User: How does a binder grip strands that offer mostly proline rings, small residues and backbone, with a tyrosine alongside and a lysine nearby? The site is on the DRBM domain of Chlamydia felis Ribonuclease 3.

Target: NPKNRLQQLTQKQLRTLPVYQSTPWISPQGAPGYHIRVIVNDEIWGEGFALSKKEAEKLAAQEALDANDY

Starting minibinder: NPPRPPVRSQRQARRMLARVRAVKRQRFPPSPAAEELEQFMRALEEFLEGIIEDEDQEEDPELDEFLEQLQRRLEQLVAAAAQ

Structure prediction before any mutation:
Amino acid sequence: NPKNRLQQLTQKQLRTLPVYQSTPWISPQGAPGYHIRVIVNDEIWGEGFALSKKEAEKLAAQEALDANDY
Amino acid sequence: NPPRPPVRSQRQARRMLARVRAVKRQRFPPSPAAEELEQFMRALEEFLEGIIEDEDQEEDPELDEFLEQLQRRLEQLVAAAAQ
Repeated sequence: NPKNRLQQLTQKQLRTLPVYQSTPWISPQGAPGYHIRVIVNDEIWGEGFALSKKEAEKLAAQEALDANDY
Repeated sequence: NPPRPPVRSQRQARRMLARVRAVKRQRFPPSPAAEELEQFMRALEEFLEGIIEDEDQEEDPELDEFLEQLQRRLEQLVAAAAQ
């Protein structure tokens, strides 16, 4: 679960928790969904786009893990 | 356990889903507008079902406003397909 992994990473390394910002969003193909940004220490660490909030959060957390730790 | 009371977005999503299903029962002449309506309704139905089924959904005024925008778009597409 990338959300759990990101939380563990940020607590261990930065002593902070990720914050998820959700905005409803329409894809270029016209489908409704969500744009989620994950914020760590006031910086955007990742973003995700999906039909559901939970999936978009997982994608944002996975991007954050890929870009900032592994 | 009984279901949690729905929040405003979930109540609106249920009303919109009922509207989508009623529209799907209508006949529209074949046209690009009818194809666009069908594509939009498929995506919208899935989106609305997700909101309704989300046990953790909270009151969200931004989502409420977004649903209103989607509802207006649905009716615009229905009107176009009916011409």

Model: Mainly through nonpolar packing. Binder helix 2 sets Ala43 against target Ala31 and Phe47 across target Pro32, Gly33 and Tyr34, while helix 3 brings Phe66 and Leu70 to the same proline. All structures and outcomes here are computed rather than measured, so real binding may differ.

User: Tag the F47Y substitution as better, worse or a tie.

Model: Better, by prediction, so it enters the parent sequence, the best design so far. Tyr47 still covers target Pro32, Gly33 and Tyr34. Both it and binder Glu46 lose contact with target Leu51, while binder Asp54 gains a salt bridge to target Lys53. The added hydroxyl shows no hydrogen bond to the target, so it may help by shifting how the helix sits.

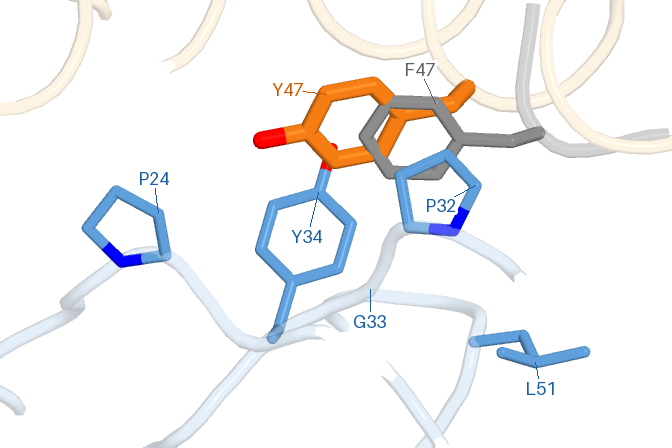
F47Y, with the old side chain gray, the new one orange, and target Pro24, Pro32, Gly33, Tyr34 and Leu51 blue. Throughout, dashed lines are the polar contacts of just the one model drawn; the text follows the consensus of the predictions, so the two can differ.

User: Estimate whether E62Y+L70D improves, impairs or maintains binding.

Model: It likely impairs binding severely, and no reliable complex is predicted. In the parent's helix 3, Glu62 rests on target Thr23 and Pro24, and Leu70 on target Pro32. A carboxylate against that proline could be costly, though either substitution may be responsible.

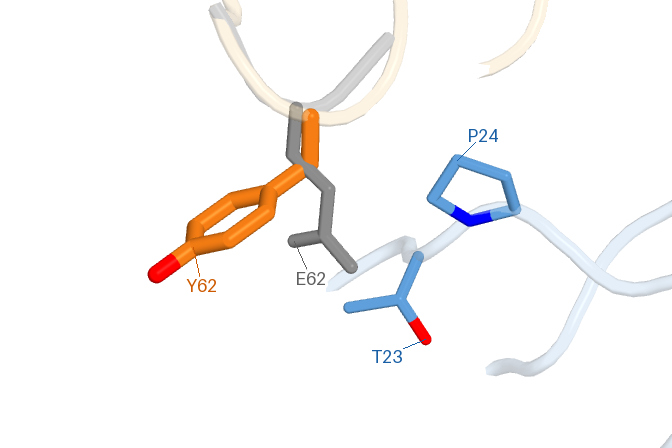
E62Y laid onto the parent's pose, beside target Thr23 and Pro24.

User: Does Y47F+E62Q enhance binding?

Model: No, predicted binding falls. Binder Phe47 and Glu46 return to target Leu51, and the salt bridge from binder Asp54 disappears. Binder Gln62, now neutral, keeps target Pro24 but loses Thr23.

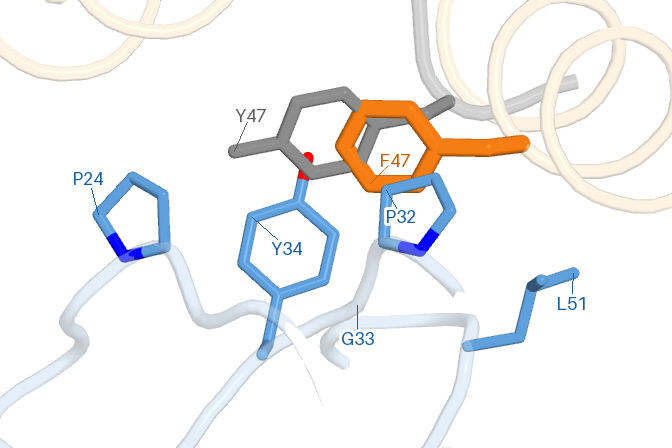
Y47F beside target Pro32, Gly33, Tyr34 and Leu51.

User: Is Y47F+E53N better, worse or a tie?

Model: Worse, as modelled. Binder position 53 has no lasting target contact with either side chain. Packing on target Leu51 again replaces the salt bridge, which points toward the substitution shared with the previous round, Y47F.

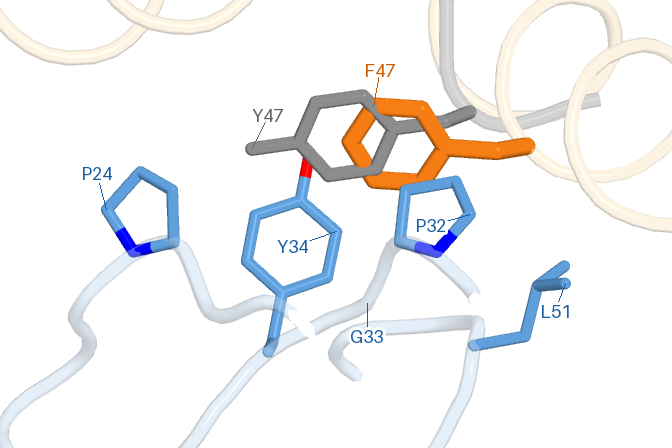
Y47F among target Pro24, Pro32, Tyr34 and Leu51.

User: Estimate the effect of Y47F+L70R.

Model: It is expected to impair binding greatly, with no dependable binding position. Binder Tyr47 loses its hydroxyl, and a charge replaces the leucine lying on target Pro32. Since other Phe47 variants still dock, arginine is the likelier cause.

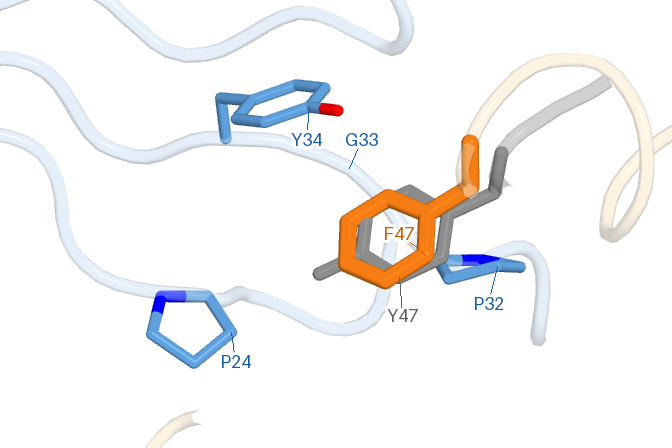
Y47F near target Pro24, Pro32, Gly33 and Tyr34.

User: Does Y47V enhance binding?

Model: No, predicted binding drops sharply and the placement becomes uncertain. Short, branched valine probably cannot span target Pro32, Gly33 and Tyr34 as a flat ring does. Glycine has no side chain, which lets a ring lie close to the backbone.

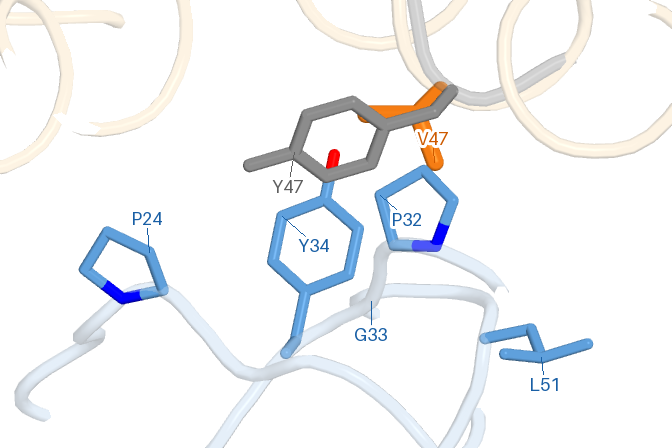
Y47V laid onto the parent's pose, by target Pro32, Gly33 and Tyr34.

User: How would you tag I51L+L63W?

Model: A predicted tie, so the parent sequence stays. Binder position 51 only grazes target Tyr34 either way. In binder helix 3, Leu63 just brushes target Pro24, whereas Trp63 covers target Ser22, Thr23, Pro24 and Tyr34. The broader contact brings the pair no evident gain.

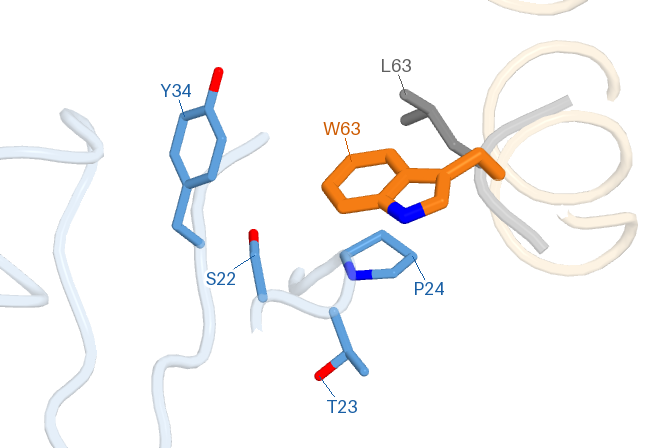
L63W beside target Ser22, Thr23, Pro24 and Tyr34.

User: Would Q12M+Q76R improve, impair or maintain binding?

Model: It is predicted to improve binding, and both substitutions join the parent sequence. Neither binder position 12 in helix 1 nor 76 in helix 3 steadily touches the target, before or after. Binder Arg73, however, gains a hydrogen bond to the backbone of target Gly30. The benefit seems indirect and cannot be assigned to either substitution.

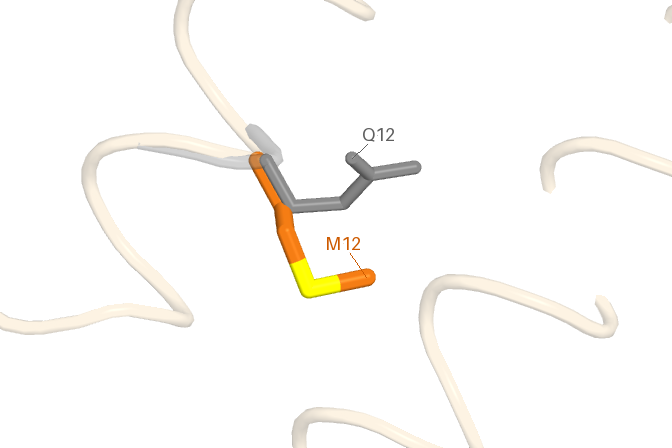
Q12M, with no target residue close enough to draw.

User: Does L44M+Y47F enhance binding?

Model: No, computed binding is much weaker. Binder position 44 only skims target Pro32 with either residue. Binder Phe47 and Glu46 pick up target Leu51, and binder Leu63 settles on target Pro24, but the hydrogen bond to target Gly30 goes. The added packing apparently fails to compensate.

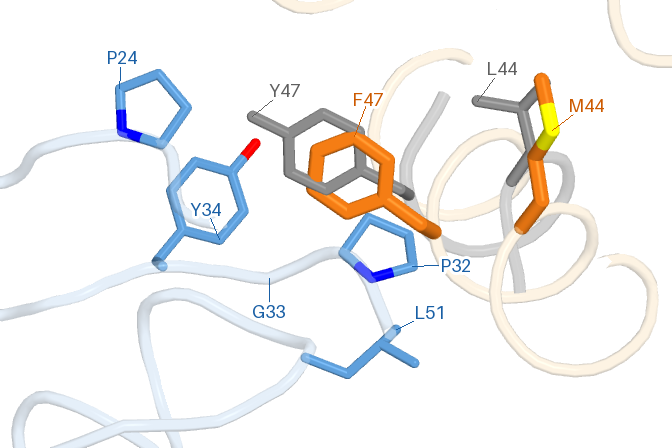
L44M+Y47F near target Pro32, Gly33, Tyr34 and Leu51.

User: Better, worse or a tie for Q39R+Y47F?

Model: Far worse, by prediction. Binder position 39 makes no steady contact either way. The previous round's added packing recurs, and binder Leu70 reaches target Ile26, but the polar links to target Lys53 and Gly30 are both lost.

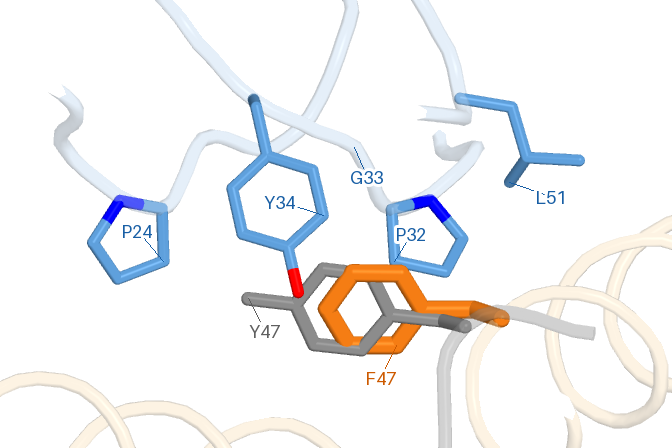
Y47F alongside target Pro24, Pro32, Tyr34 and Leu51.

User: Estimate what L70K+R73A does to binding.

Model: A large loss is predicted, with no convincing docked arrangement. Lysine puts a charge where binder Leu70 meets target Pro32, and alanine cannot make arginine's hydrogen bond to target Gly30. Either could account for it.

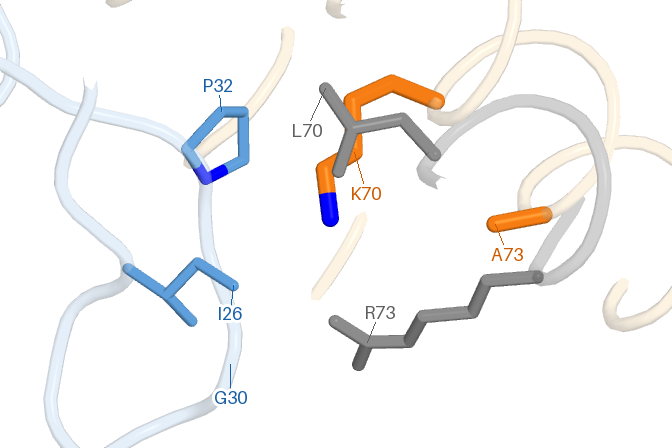
L70K+R73A beside target Ile26, Gly30 and Pro32.

User: Does Y47W+L70F enhance binding?

Model: No, modelled binding is far poorer, and the binder cannot be placed with confidence. Both parent residues press on target Pro32, so larger rings may crowd it, although their separate effects are unknown.

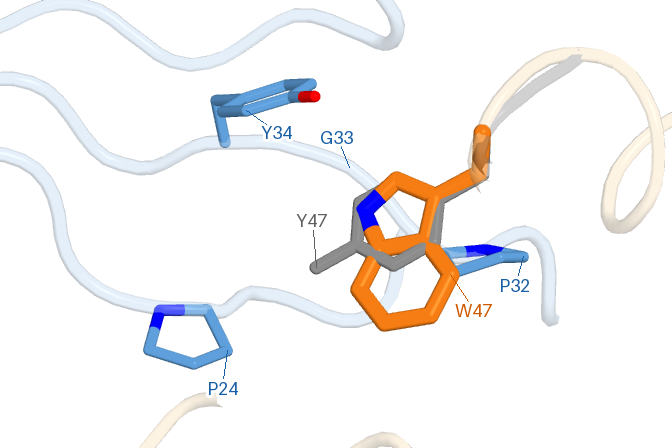
Y47W laid onto the parent's pose, near target Pro32, Gly33 and Tyr34.

User: Which tag fits I51F?

Model: Much worse, as computed. Binder Ile51 hardly reaches target Tyr34, while Phe51 makes a backbone hydrogen bond to it. The contacts do not explain this loss.

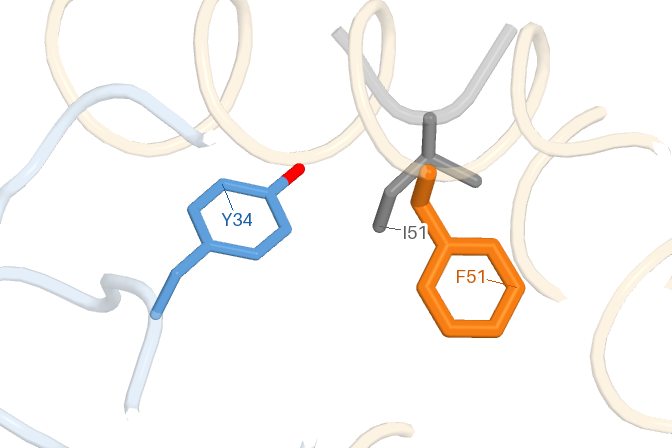
I51F beside target Tyr34.

User: Estimate whether A43E improves, impairs or maintains binding.

Model: It is expected to impair binding heavily. Binder position 43 sits against target Ala31 before and after. Methyl against methyl is a natural match, whereas glutamate probably has to shed water there without a compensating charge.

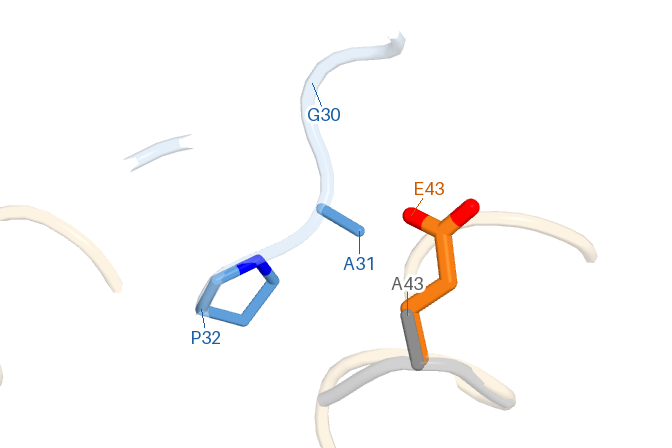
A43E near target Gly30, Ala31 and Pro32.

User: Does P3G+A18P enhance binding?

Model: Yes, predicted binding improves, and the parent sequence takes both. Binder position 3 lies in a loop and 18 in helix 1, and neither holds a target contact before or after. Glycine loosens a backbone and proline restricts it, but the contacts offer no explanation for the gain.

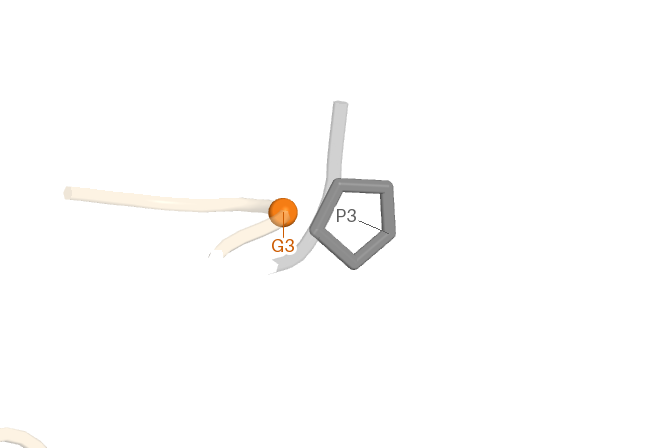
P3G, with no target residue near enough to show.

User: Tag Y47T+L63F as better, worse or a tie.

Model: Far worse in the prediction, with no trustworthy pose. Like valine, threonine probably cannot replace the ring over target Pro32, Gly33 and Tyr34. Binder Leu63 only brushes target Pro24 in the parent, and the effect of enlarging it cannot be separated.

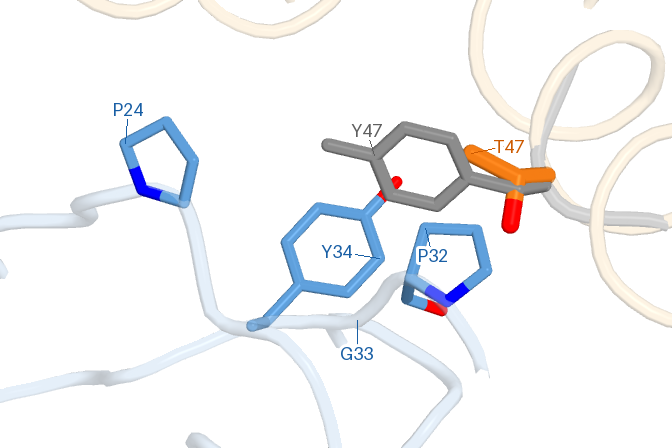
Y47T laid onto the parent's pose, beside target Pro32, Gly33 and Tyr34.

User: Which design is best overall?

Model: The one carrying F47Y+Q12M+Q76R+P3G+A18P, which has a confidently modelled interface and is predicted to bind far better than the start.

Final sequence: NPGRPPVRSQRMARRMLPRVRAVKRQRFPPSPAAEELEQFMRALEEYLEGIIEDEDQEEDPELDEFLEQLQRRLERLVAAAAQ

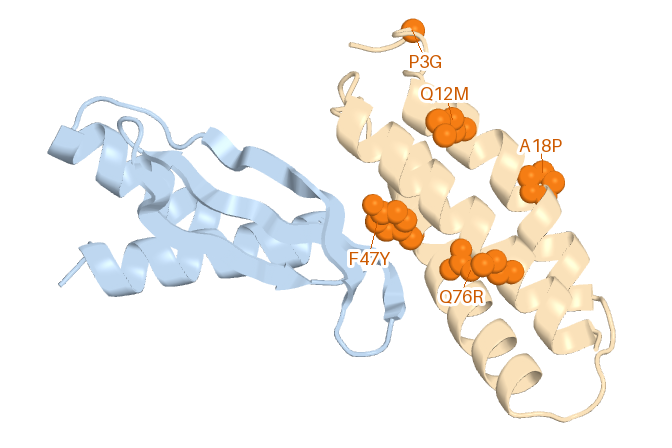
The final complex, with the target pale blue, the binder pale orange and the side chains that differ from the start as orange spheres.

User: What does this target want from a binder?

Model: The predictions favor close nonpolar packing supported by polar links. On binder helix 2, that means small Ala43 against target Ala31 and aromatic Tyr47 across target Pro32, Gly33 and Tyr34. On helix 3, Glu62 meets target Thr23 and Pro24, aliphatic Leu70 meets target Pro32, and Phe66, never varied, covers target Pro24, Ile26 and Pro32. The binder's acidic Asp54 pairs with target Lys53, and its Arg73 donates a hydrogen bond to the backbone of target Gly30.

They disfavor replacing binder Tyr47, or placing glutamate at 43 or phenylalanine at 51. Charged or aromatic residues at binder position 70 also look unfavorable, though they appear only in paired substitutions. Variants that gain packing on target Leu51 while giving up a polar link are consistently predicted to fare worse.